Reading a Nanobody Interface with Thioredoxin

A tryptophan sits on a surface loop of thioredoxin, immediately before the first cysteine of its redox active site. Its broad indole ring offers a partner plenty of nonpolar surface, while nearby loops offer exposed backbone and charged side chains. What should a nanobody put against such a surface?

The target sequence is: MVHHVKDQGDLEAKLTEAGASLVVIDFFATWCGPCKIIAPKLEELSAEYPDVVFLKVDVDECEDIATDYNISAMPTFVFIKNKEKVESFSGASYDLLKEKVLKLK

The starting nanobody sequence is: DVQLVESGGGLVQPGGSLRLSCAASGFTNRISAEGWFRQAPGKEREFIGAIYIASGATYYEVSEKGRFTISRDNSKNTLYLQMNSLRPEDTAVYYCAALVDMGGGLLERYWGQGTLVTVSS

Structure prediction before any mutation:
Amino acid sequence: MVHHVKDQGDLEAKLTEAGASLVVIDFFATWCGPCKIIAPKLEELSAEYPDVVFLKVDVDECEDIATDYNISAMPTFVFIKNKEKVESFSGASYDLLKEKVLKLK
Amino acid sequence: DVQLVESGGGLVQPGGSLRLSCAASGFTNRISAEGWFRQAPGKEREFIGAIYIASGATYYEVSEKGRFTISRDNSKNTLYLQMNSLRPEDTAVYYCAALVDMGGGLLERYWGQGTLVTVSS
């Protein structure tokens, strides 16, 4: 299941709970067509890899988080281990998303 | 580049109506969607709603549905926000924004500079 982050405190709690596990953050907007298209695939991926923490952040709901991560394009996927960003990419590419999850998990 | 310029803001009495415009220029043929936001004094910017260019479908935040209507004249690349039954709490700077298709399922967001709406007697 992909967790919908509600604010900065919620994000920090999730990163802390994840520990050494890979965290994948999907930065999206509700009015972003490609974001909506890839969202069901992200849910499938989260079910396939339960040891990976999947989060989503609405950039319009959480502008402060989006600013902190310098998000100007959507969807953007950020990969975190031990509270450090280890990779990011933009665009609705499921093949690339799955490739990065497999590599970094 | 896409440039967005809002206009139509001003002072209006409670219960009044106002129509805002947002003219888009530059590389406009890749605009996928346009939307309206507002920022009241001392508050975070909030999303009002959007329109998808290809389909013409609109999306609104639930709380604003019924008083505000989003429309677009595609031949003029102009987005509109019709605001009715205005209240003092609608006082804000209103921004338009565009999502521009950069290929590969990637959208970039561009902002206008804003137009001030003051609702006061």

Every structure and effect described here rests on computational prediction rather than measurement. Numbering runs sequentially along each chain, without an antibody scheme.

At the start, the binder surrounds that tryptophan, target Trp31, with its three binding loops (CDR1, CDR2 and CDR3) and its framework residues Phe37 and Phe47. CDR3 also makes backbone hydrogen bonds with target Ser72, Met74 and Ala92. Each candidate is an edited copy of the baseline, the best binder so far, and is judged against it. Edited positions always belong to the binder.

Problem. In CDR1, Ala33 rests against target Trp31 and Gly35 grazes it. In CDR3, Gly105 bonds to the backbone of target Ala92, and Glu108 brushes target Ser72 and Ala73. What does A33P/G35L/G105Y/E108R do?

Solution. Predicted affinity decreases sharply, and no reliable pose emerges. Added bulk near the tryptophan may be responsible, but the four edits cannot be separated. The start remains the baseline.

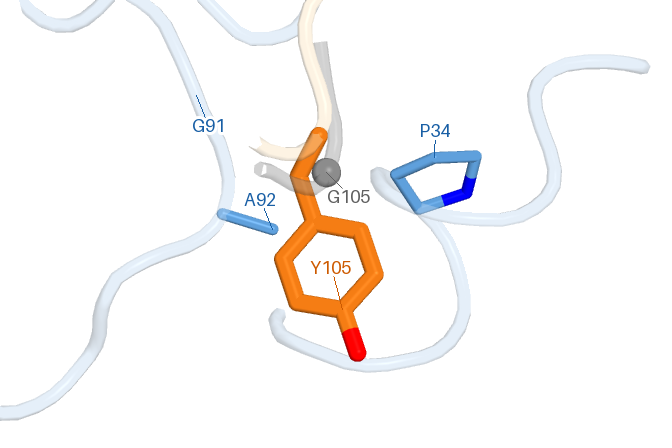
G105Y is shown near target Pro34, Gly91 and Ala92, with the old residue gray, the new side chain orange and the target residues blue. In every panel, a dashed line is a polar contact in that particular model; the text follows the consensus of the predictions, so the two can differ.

Problem. Glu34 in CDR1 hardly reaches target Trp31, and Glu108 only skims target Ser72 and Ala73. How does the candidate E34F/E108T fare?

Solution. It suffers a large decrease in predicted affinity and cannot be placed with confidence. Such faint original contacts do not explain the loss.

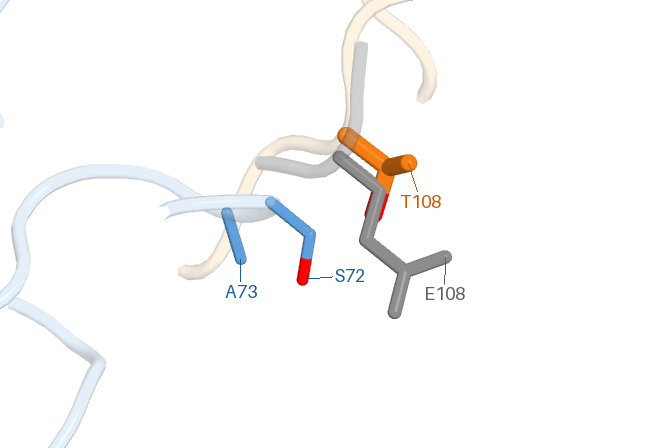
E108T is shown beside target Ser72 and Ala73.

Problem. Tyr52 in CDR2 touches target Trp31 and hydrogen-bonds to target Lys36. In CDR3, Leu99 lies against target Trp31 and Cys32, while Arg109 makes a salt bridge with target Asp60 and a backbone bond with target Ser72. With the peripheral Glu34 also edited, what follows from E34V/Y52I/L99Y/R109S?

Solution. Predicted affinity decreases greatly, leaving the binding geometry uncertain. Several contacts are disturbed at once, so no single edit can take the blame.

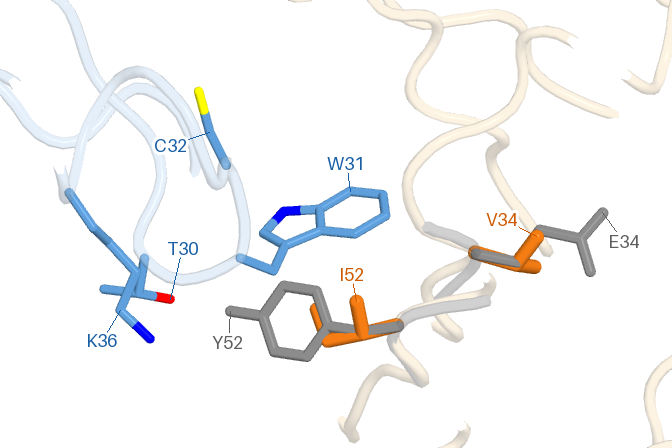
Y52I and E34V are laid onto the baseline's pose near target Thr30, Trp31, Cys32 and Lys36.

Problem. Take L99Y alone. What happens when an aromatic ring replaces the leucine touching target Trp31 and Cys32?

Solution. This edit is enough for a steep decrease in predicted affinity, with no dependable pose. Tyrosine is longer and more rigid than leucine, and probably exceeds the available space.

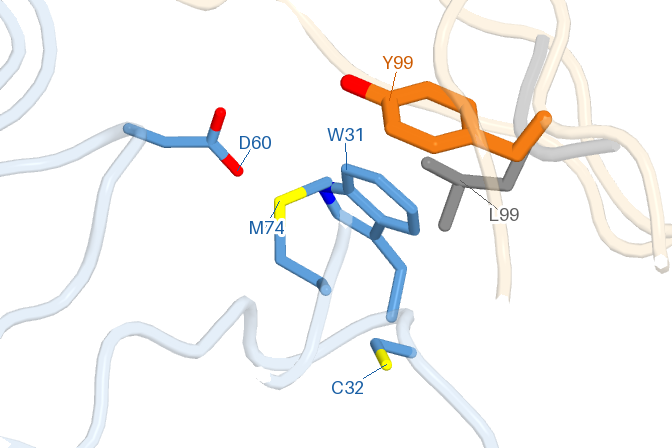
L99Y is shown among target Trp31, Cys32, Asp60 and Met74.

Problem. Ala33 meets target Trp31 with a single methyl group. What comes of adding two carbons through A33V?

Solution. Predicted affinity decreases by a wide margin. Val33 still contacts the tryptophan, and binder Tyr52 even gains a hydrogen bond to its backbone, so the contacts do not account for the result. A branched side chain may fit awkwardly here.

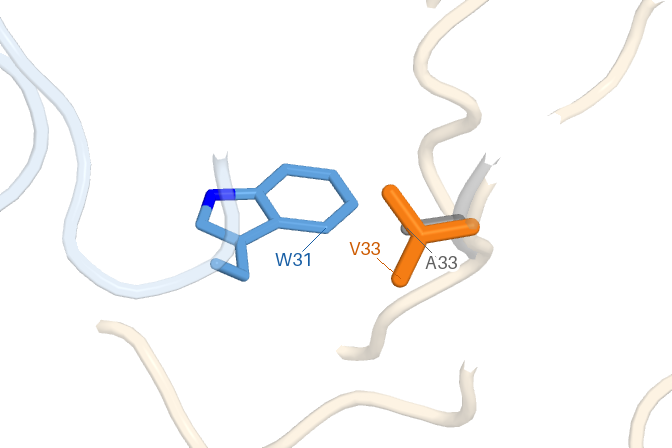
A33V is shown against target Trp31.

Problem. Arg109 pairs its positive charge with target Asp60 and its backbone with target Ser72. How does trimming it with R109A affect the design?

Solution. The decrease in predicted affinity is large, and the complex has no trustworthy arrangement. Alanine keeps the backbone groups but cannot form the salt bridge, which suggests that the side chain matters.

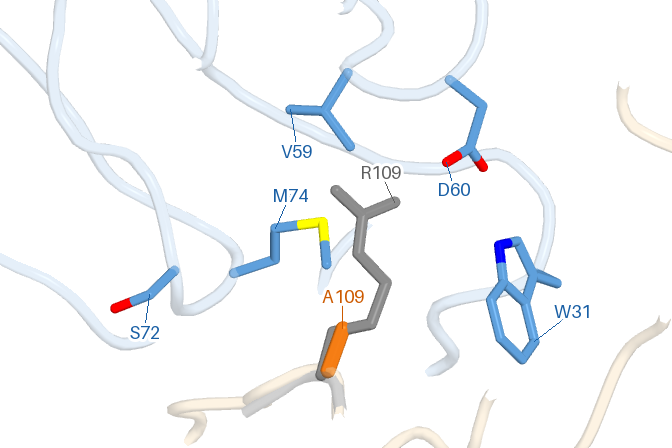
R109A is laid onto the baseline's pose near target Trp31, Asp60, Ser72 and Met74.

Problem. Ala50 in CDR2 also lies against target Trp31. What if A50W offers that ring a second tryptophan?

Solution. Predicted affinity decreases heavily, with no convincing pose. Aromatic rings can stack, but they need room, and this one probably fills space that the target's ring requires.

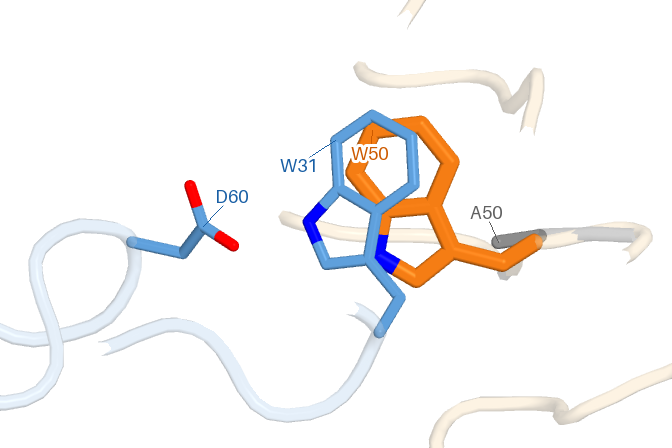
A50W is laid onto the baseline's pose beside target Trp31 and Asp60.

Problem. R109N puts a polar amide in place of the arginine that reaches target Asp60. Where does this candidate land?

Solution. It lands far below the baseline in predicted affinity, and its placement is unresolved. Asparagine can donate hydrogen bonds, but it likely lacks the reach and charge to stand in for arginine.

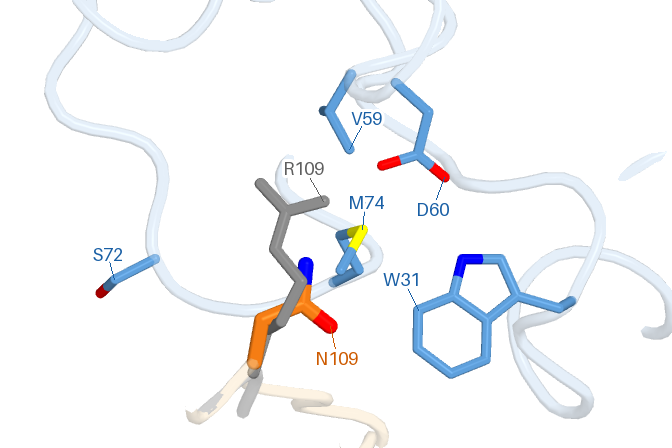
R109N is laid onto the baseline's pose near target Trp31, Asp60, Ser72 and Met74.

Problem. Leu99 makes nonpolar contact with target Trp31 and Cys32. What does a histidine do there, in L99H?

Solution. Predicted affinity increases, and this candidate becomes the baseline. His99 keeps both contacts, reaches target Met74 and hydrogen-bonds to the backbone of target Trp31. Binder Phe47 now meets target Asp60, and binder Arg109 meets the tryptophan, although binder Ala97 loses its contact with it. A compact polar ring seems to fit where the longer tyrosine does not.

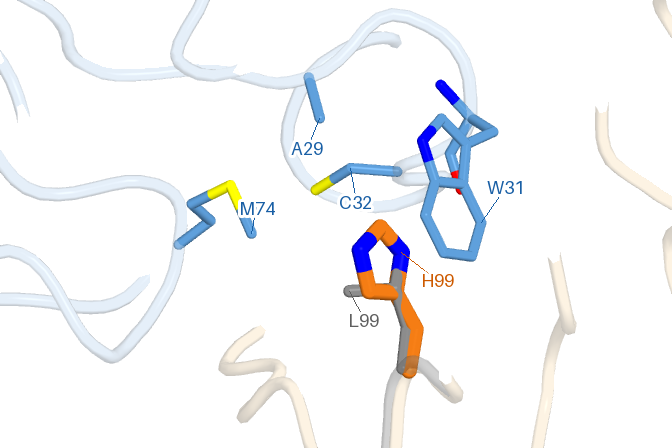
L99H is shown among target Ala29, Trp31, Cys32 and Met74.

Problem. His99 now bonds to the backbone of target Trp31, a residue that Gly35 scarcely touches. What is the effect of G35A/H99Y?

Solution. There is a marked decrease in predicted affinity, and no pose is credible. This agrees with the earlier tyrosine at position 99, though the extra methyl at position 35 may contribute.

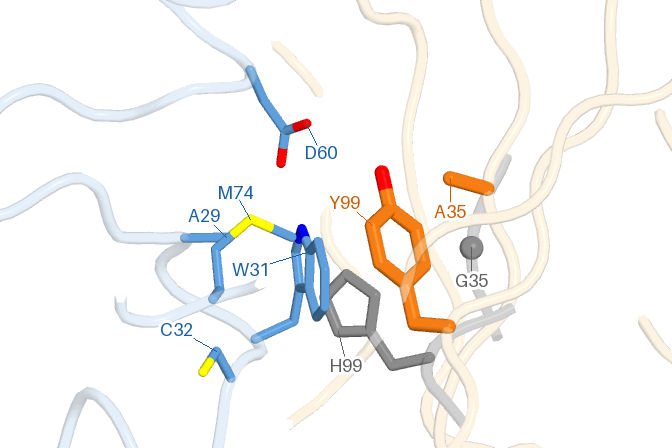
H99Y and G35A are shown near target Trp31, Cys32, Asp60 and Met74.

Problem. Ala33 sits against target Trp31, whereas Ala98 in CDR3 has no consistent target contact. How does A33S/A98M compare?

Solution. Predicted affinity increases, so both edits enter the baseline. Ser33 stays against the tryptophan and adds a hydrogen bond to its backbone, Met98 just grazes it, and binder Ala97 regains contact with it. Serine's small polar side chain is the plausible contributor, but the pair does not isolate it.

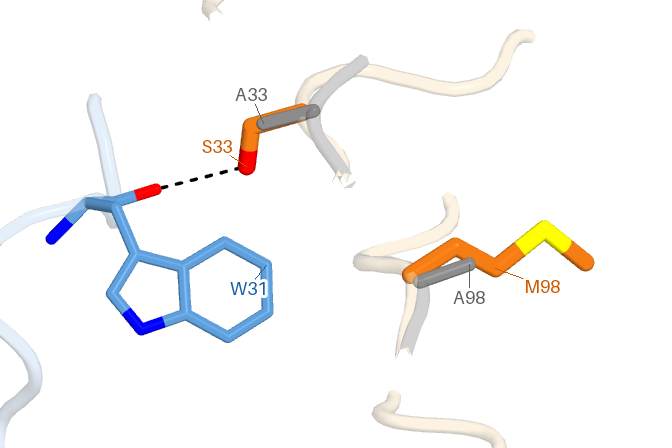
A33S and A98M are shown with target Trp31.

Problem. Tyr52 touches target Trp31 and now hydrogen-bonds to both target Lys36 and the backbone of target Thr30. Arg30 in CDR1 has no lasting contact, Met98 grazes the tryptophan, and Glu108 brushes target Ser72 and Ala73. What does R30P/Y52F/M98A/E108Q bring?

Solution. It brings an increase in predicted affinity and becomes the baseline, with alanine restored at position 98. Gln108 hydrogen-bonds to both the side chain and backbone of target Ser72. Phe52 keeps the tryptophan contact without tyrosine's hydrogen bonds, while Pro30 and Ala98 make little or no contact. Glutamine's amide can donate hydrogen bonds where glutamate cannot, which may help, but the credit belongs to the set.

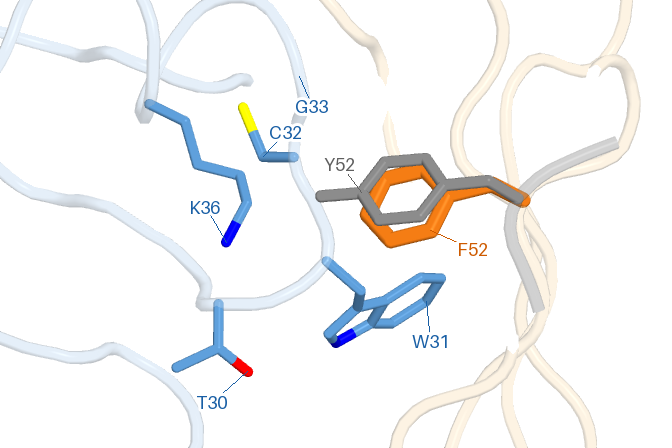
Y52F is shown near target Thr30, Trp31 and Lys36.

Problem. Ser33 contacts target Trp31 and bonds to its backbone. S33Y keeps a hydroxyl but mounts it on a ring. What results?

Solution. Predicted affinity decreases drastically, without a reliable pose. The hydroxyl probably overshoots its partner while the ring crowds the loop. Together with the valine result, this suggests a tight size limit.

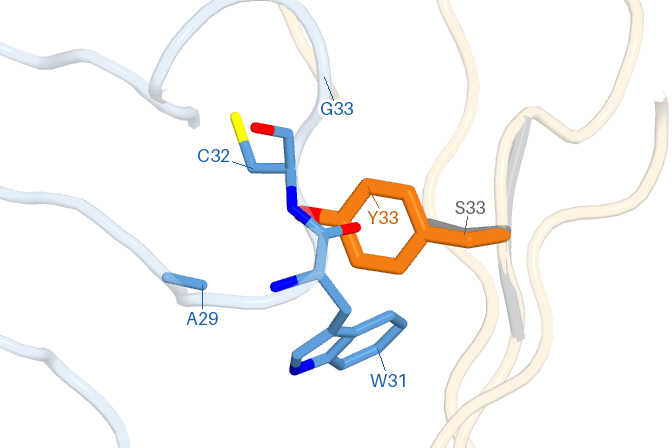
S33Y is laid onto the baseline's pose near target Ala29, Trp31, Cys32 and Gly33.

Problem. Leu106 in CDR3 covers target Ala73, Ser90 and Gly91. Arg109 lies along target Trp31 and Met74 while pairing with target Asp60. What happens with L106M/R109K?

Solution. Predicted affinity decreases, plainly but not drastically. Lys109 keeps the salt bridge, the backbone bond and the contact with target Met74, but loses the tryptophan. Met106 loses target Gly91, while binder His99 gains target Cys32. Shape appears to matter beyond charge and hydrophobicity, though either edit could be responsible.

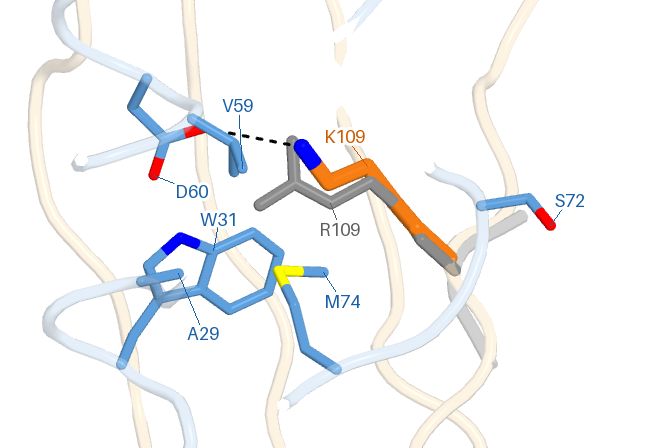
R109K is shown among target Trp31, Asp60, Ser72 and Met74.

Problem. Target Trp31 is grazed by Glu34, contacted by Phe52 and hydrogen-bonded by His99, while Gln108 bonds to target Ser72. How does E34M/F52Y/H99L/Q108M perform?

Solution. A large decrease in predicted affinity follows. Leu99 and Met108 still touch the target but lose their predecessors' hydrogen bonds, and binder Arg109 leaves the tryptophan. Tyr52 regains its bond to the backbone of target Thr30, and Met34 stays marginal. The lost polar contacts may matter, but their individual costs are hidden.

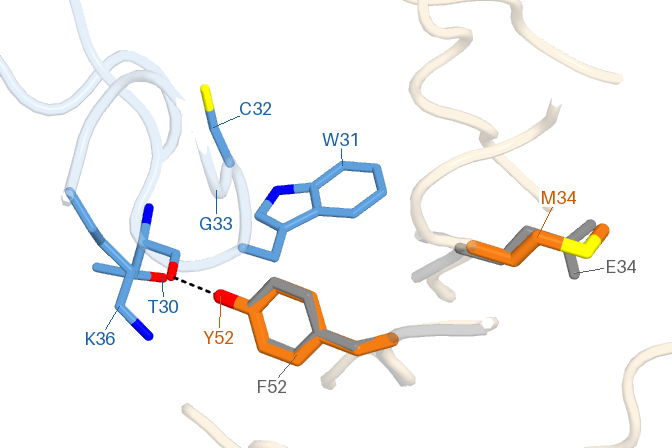
F52Y and E34M are shown near target Thr30, Trp31 and Lys36.

Problem. Arg109 engages target Trp31, Asp60, Ser72 and Met74. What does a small hydroxyl-bearing residue make of this position in R109S?

Solution. Predicted affinity decreases strongly. Ser109 keeps the backbone bond to target Ser72 and adds another hydrogen bond to that backbone, but the salt bridge and nonpolar contacts vanish. A local bond apparently cannot replace what the long, charged side chain supplies.

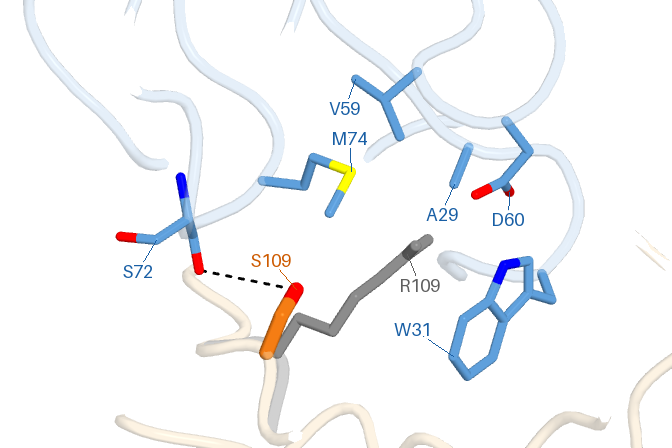
R109S is shown among target Trp31, Asp60, Ser72 and Met74.

Problem. Ala97 in CDR3 rests on target Trp31, Glu34 and Gly35 lie at that residue's fringe, and Gly105 bonds to the backbone of target Ala92. What comes of E34Y/G35V/A97W/G105L?

Solution. The candidate shows a severe decrease in predicted affinity and no settled pose. Every edit adds bulk, so overfilling around the tryptophan is a reasonable guess, without singling out a position.

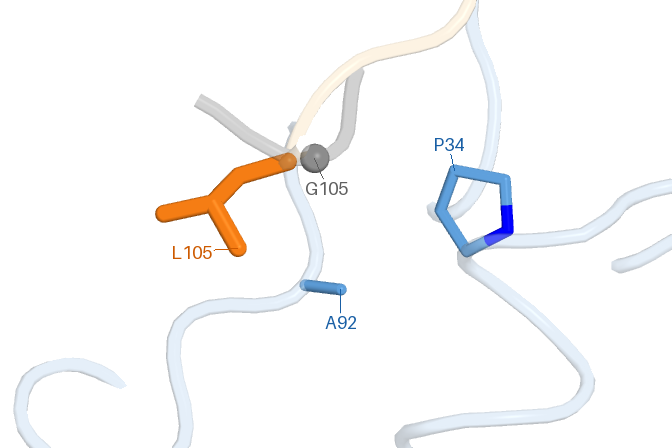
G105L is shown beside target Pro34 and Ala92.

Problem. Phe52 and Ala97 both contact target Trp31. In CDR3, Gly104 skims target Gly91 and Ala92, next to the backbone bond made by Gly105. Which way does F52Y/A97G/G104R/G105R go?

Solution. Predicted affinity decreases substantially. Gly97 nearly loses the tryptophan, and Arg104 remains peripheral. Yet Arg105 keeps its backbone bond and lies against target Pro34 and Ala92, Tyr52 bonds to the backbone of target Thr30, and binder His99 gains target Cys32. The contacts leave the loss largely unexplained, although a gap at position 97 or strain from replacing loop glycines could contribute.

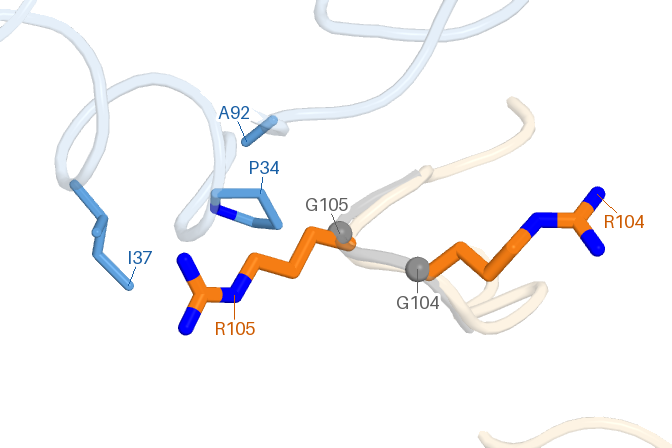
G105R and G104R are shown near target Pro34, Ile37 and Ala92.

Problem. His99 touches target Trp31 and Met74 and bonds to the tryptophan's backbone. What happens when H99L alone restores leucine?

Solution. Predicted affinity is essentially unchanged, and the baseline keeps histidine. Leu99 contacts target Trp31 and Cys32 without the hydrogen bond, while binder Arg109 trades its tryptophan contact for a bond to the backbone of target Ile71. Histidine's advantage thus seems to depend on context, perhaps because binder Ser33 now also bonds to the tryptophan's backbone. It also follows that H99L by itself is unlikely to explain the loss with E34M/F52Y/H99L/Q108M.

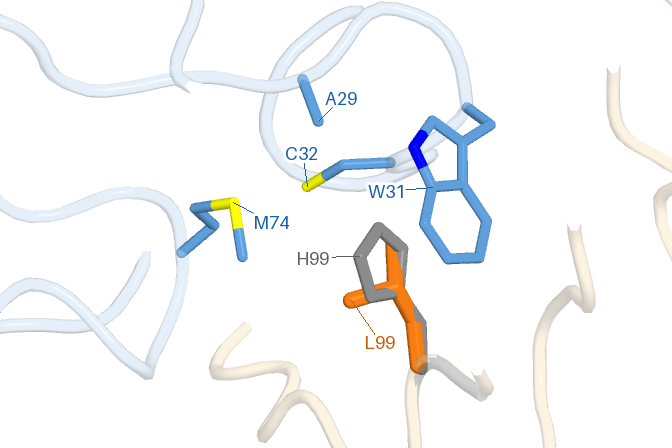
H99L is shown among target Ala29, Trp31, Cys32 and Met74.

The best design overall carries R30P/A33S/Y52F/L99H/E108Q. Its predicted affinity is far above that of the start, and its interface is modelled with confidence.

Its sequence is: DVQLVESGGGLVQPGGSLRLSCAASGFTNPISSEGWFRQAPGKEREFIGAIFIASGATYYEVSEKGRFTISRDNSKNTLYLQMNSLRPEDTAVYYCAAHVDMGGGLLQRYWGQGTLVTVSS

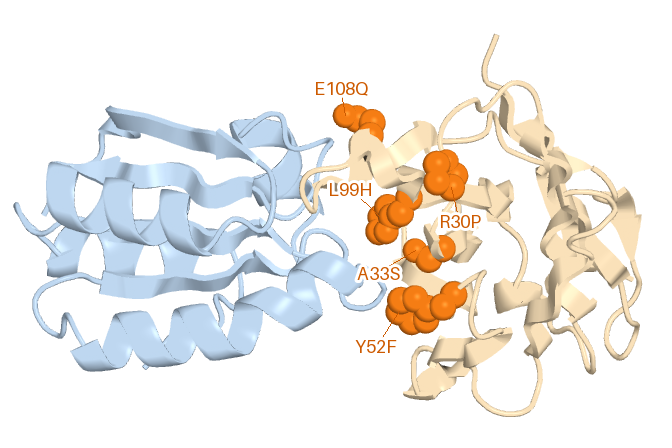
The whole final complex is shown with the target pale blue, the binder pale orange and the side chains that differ from the start as orange spheres.

What, then, does this thioredoxin want from a binder? The predictions favor a close enclosure of target Trp31, built from aromatic side chains at binder positions 37, 47 and 52 and small ones at 33, 50 and 97. Serine suits position 33, where it can bond to the target backbone. Position 99 takes histidine or, in the final context, leucine about equally well.

Beside that enclosure, the clearest preference is for arginine at binder position 109, which reaches target Asp60 while lying along target Trp31 and Met74. The best design also pairs binder Gln108 with target Ser72, keeps binder Leu106 and Leu107 for nonpolar contact, and bonds its CDR3 backbone to target Ser72, Met74 and Ala92. Binder Arg45 pairs with target Glu63 and binder Tyr59 touches target Thr30, though these, like binder Phe37, Phe47 and Leu107, are never varied.

The predictions disfavor valine or tyrosine at binder position 33, tryptophan at 50, tyrosine at 99 and short neutral residues at 109. More tentatively, since the evidence comes only from combined edits, they favor keeping binder Glu34 and the glycines at 35, 104 and 105. Above all, they favor leaving the target's tropical ring system room to fit, with compact polar groups meeting the backbone beside it.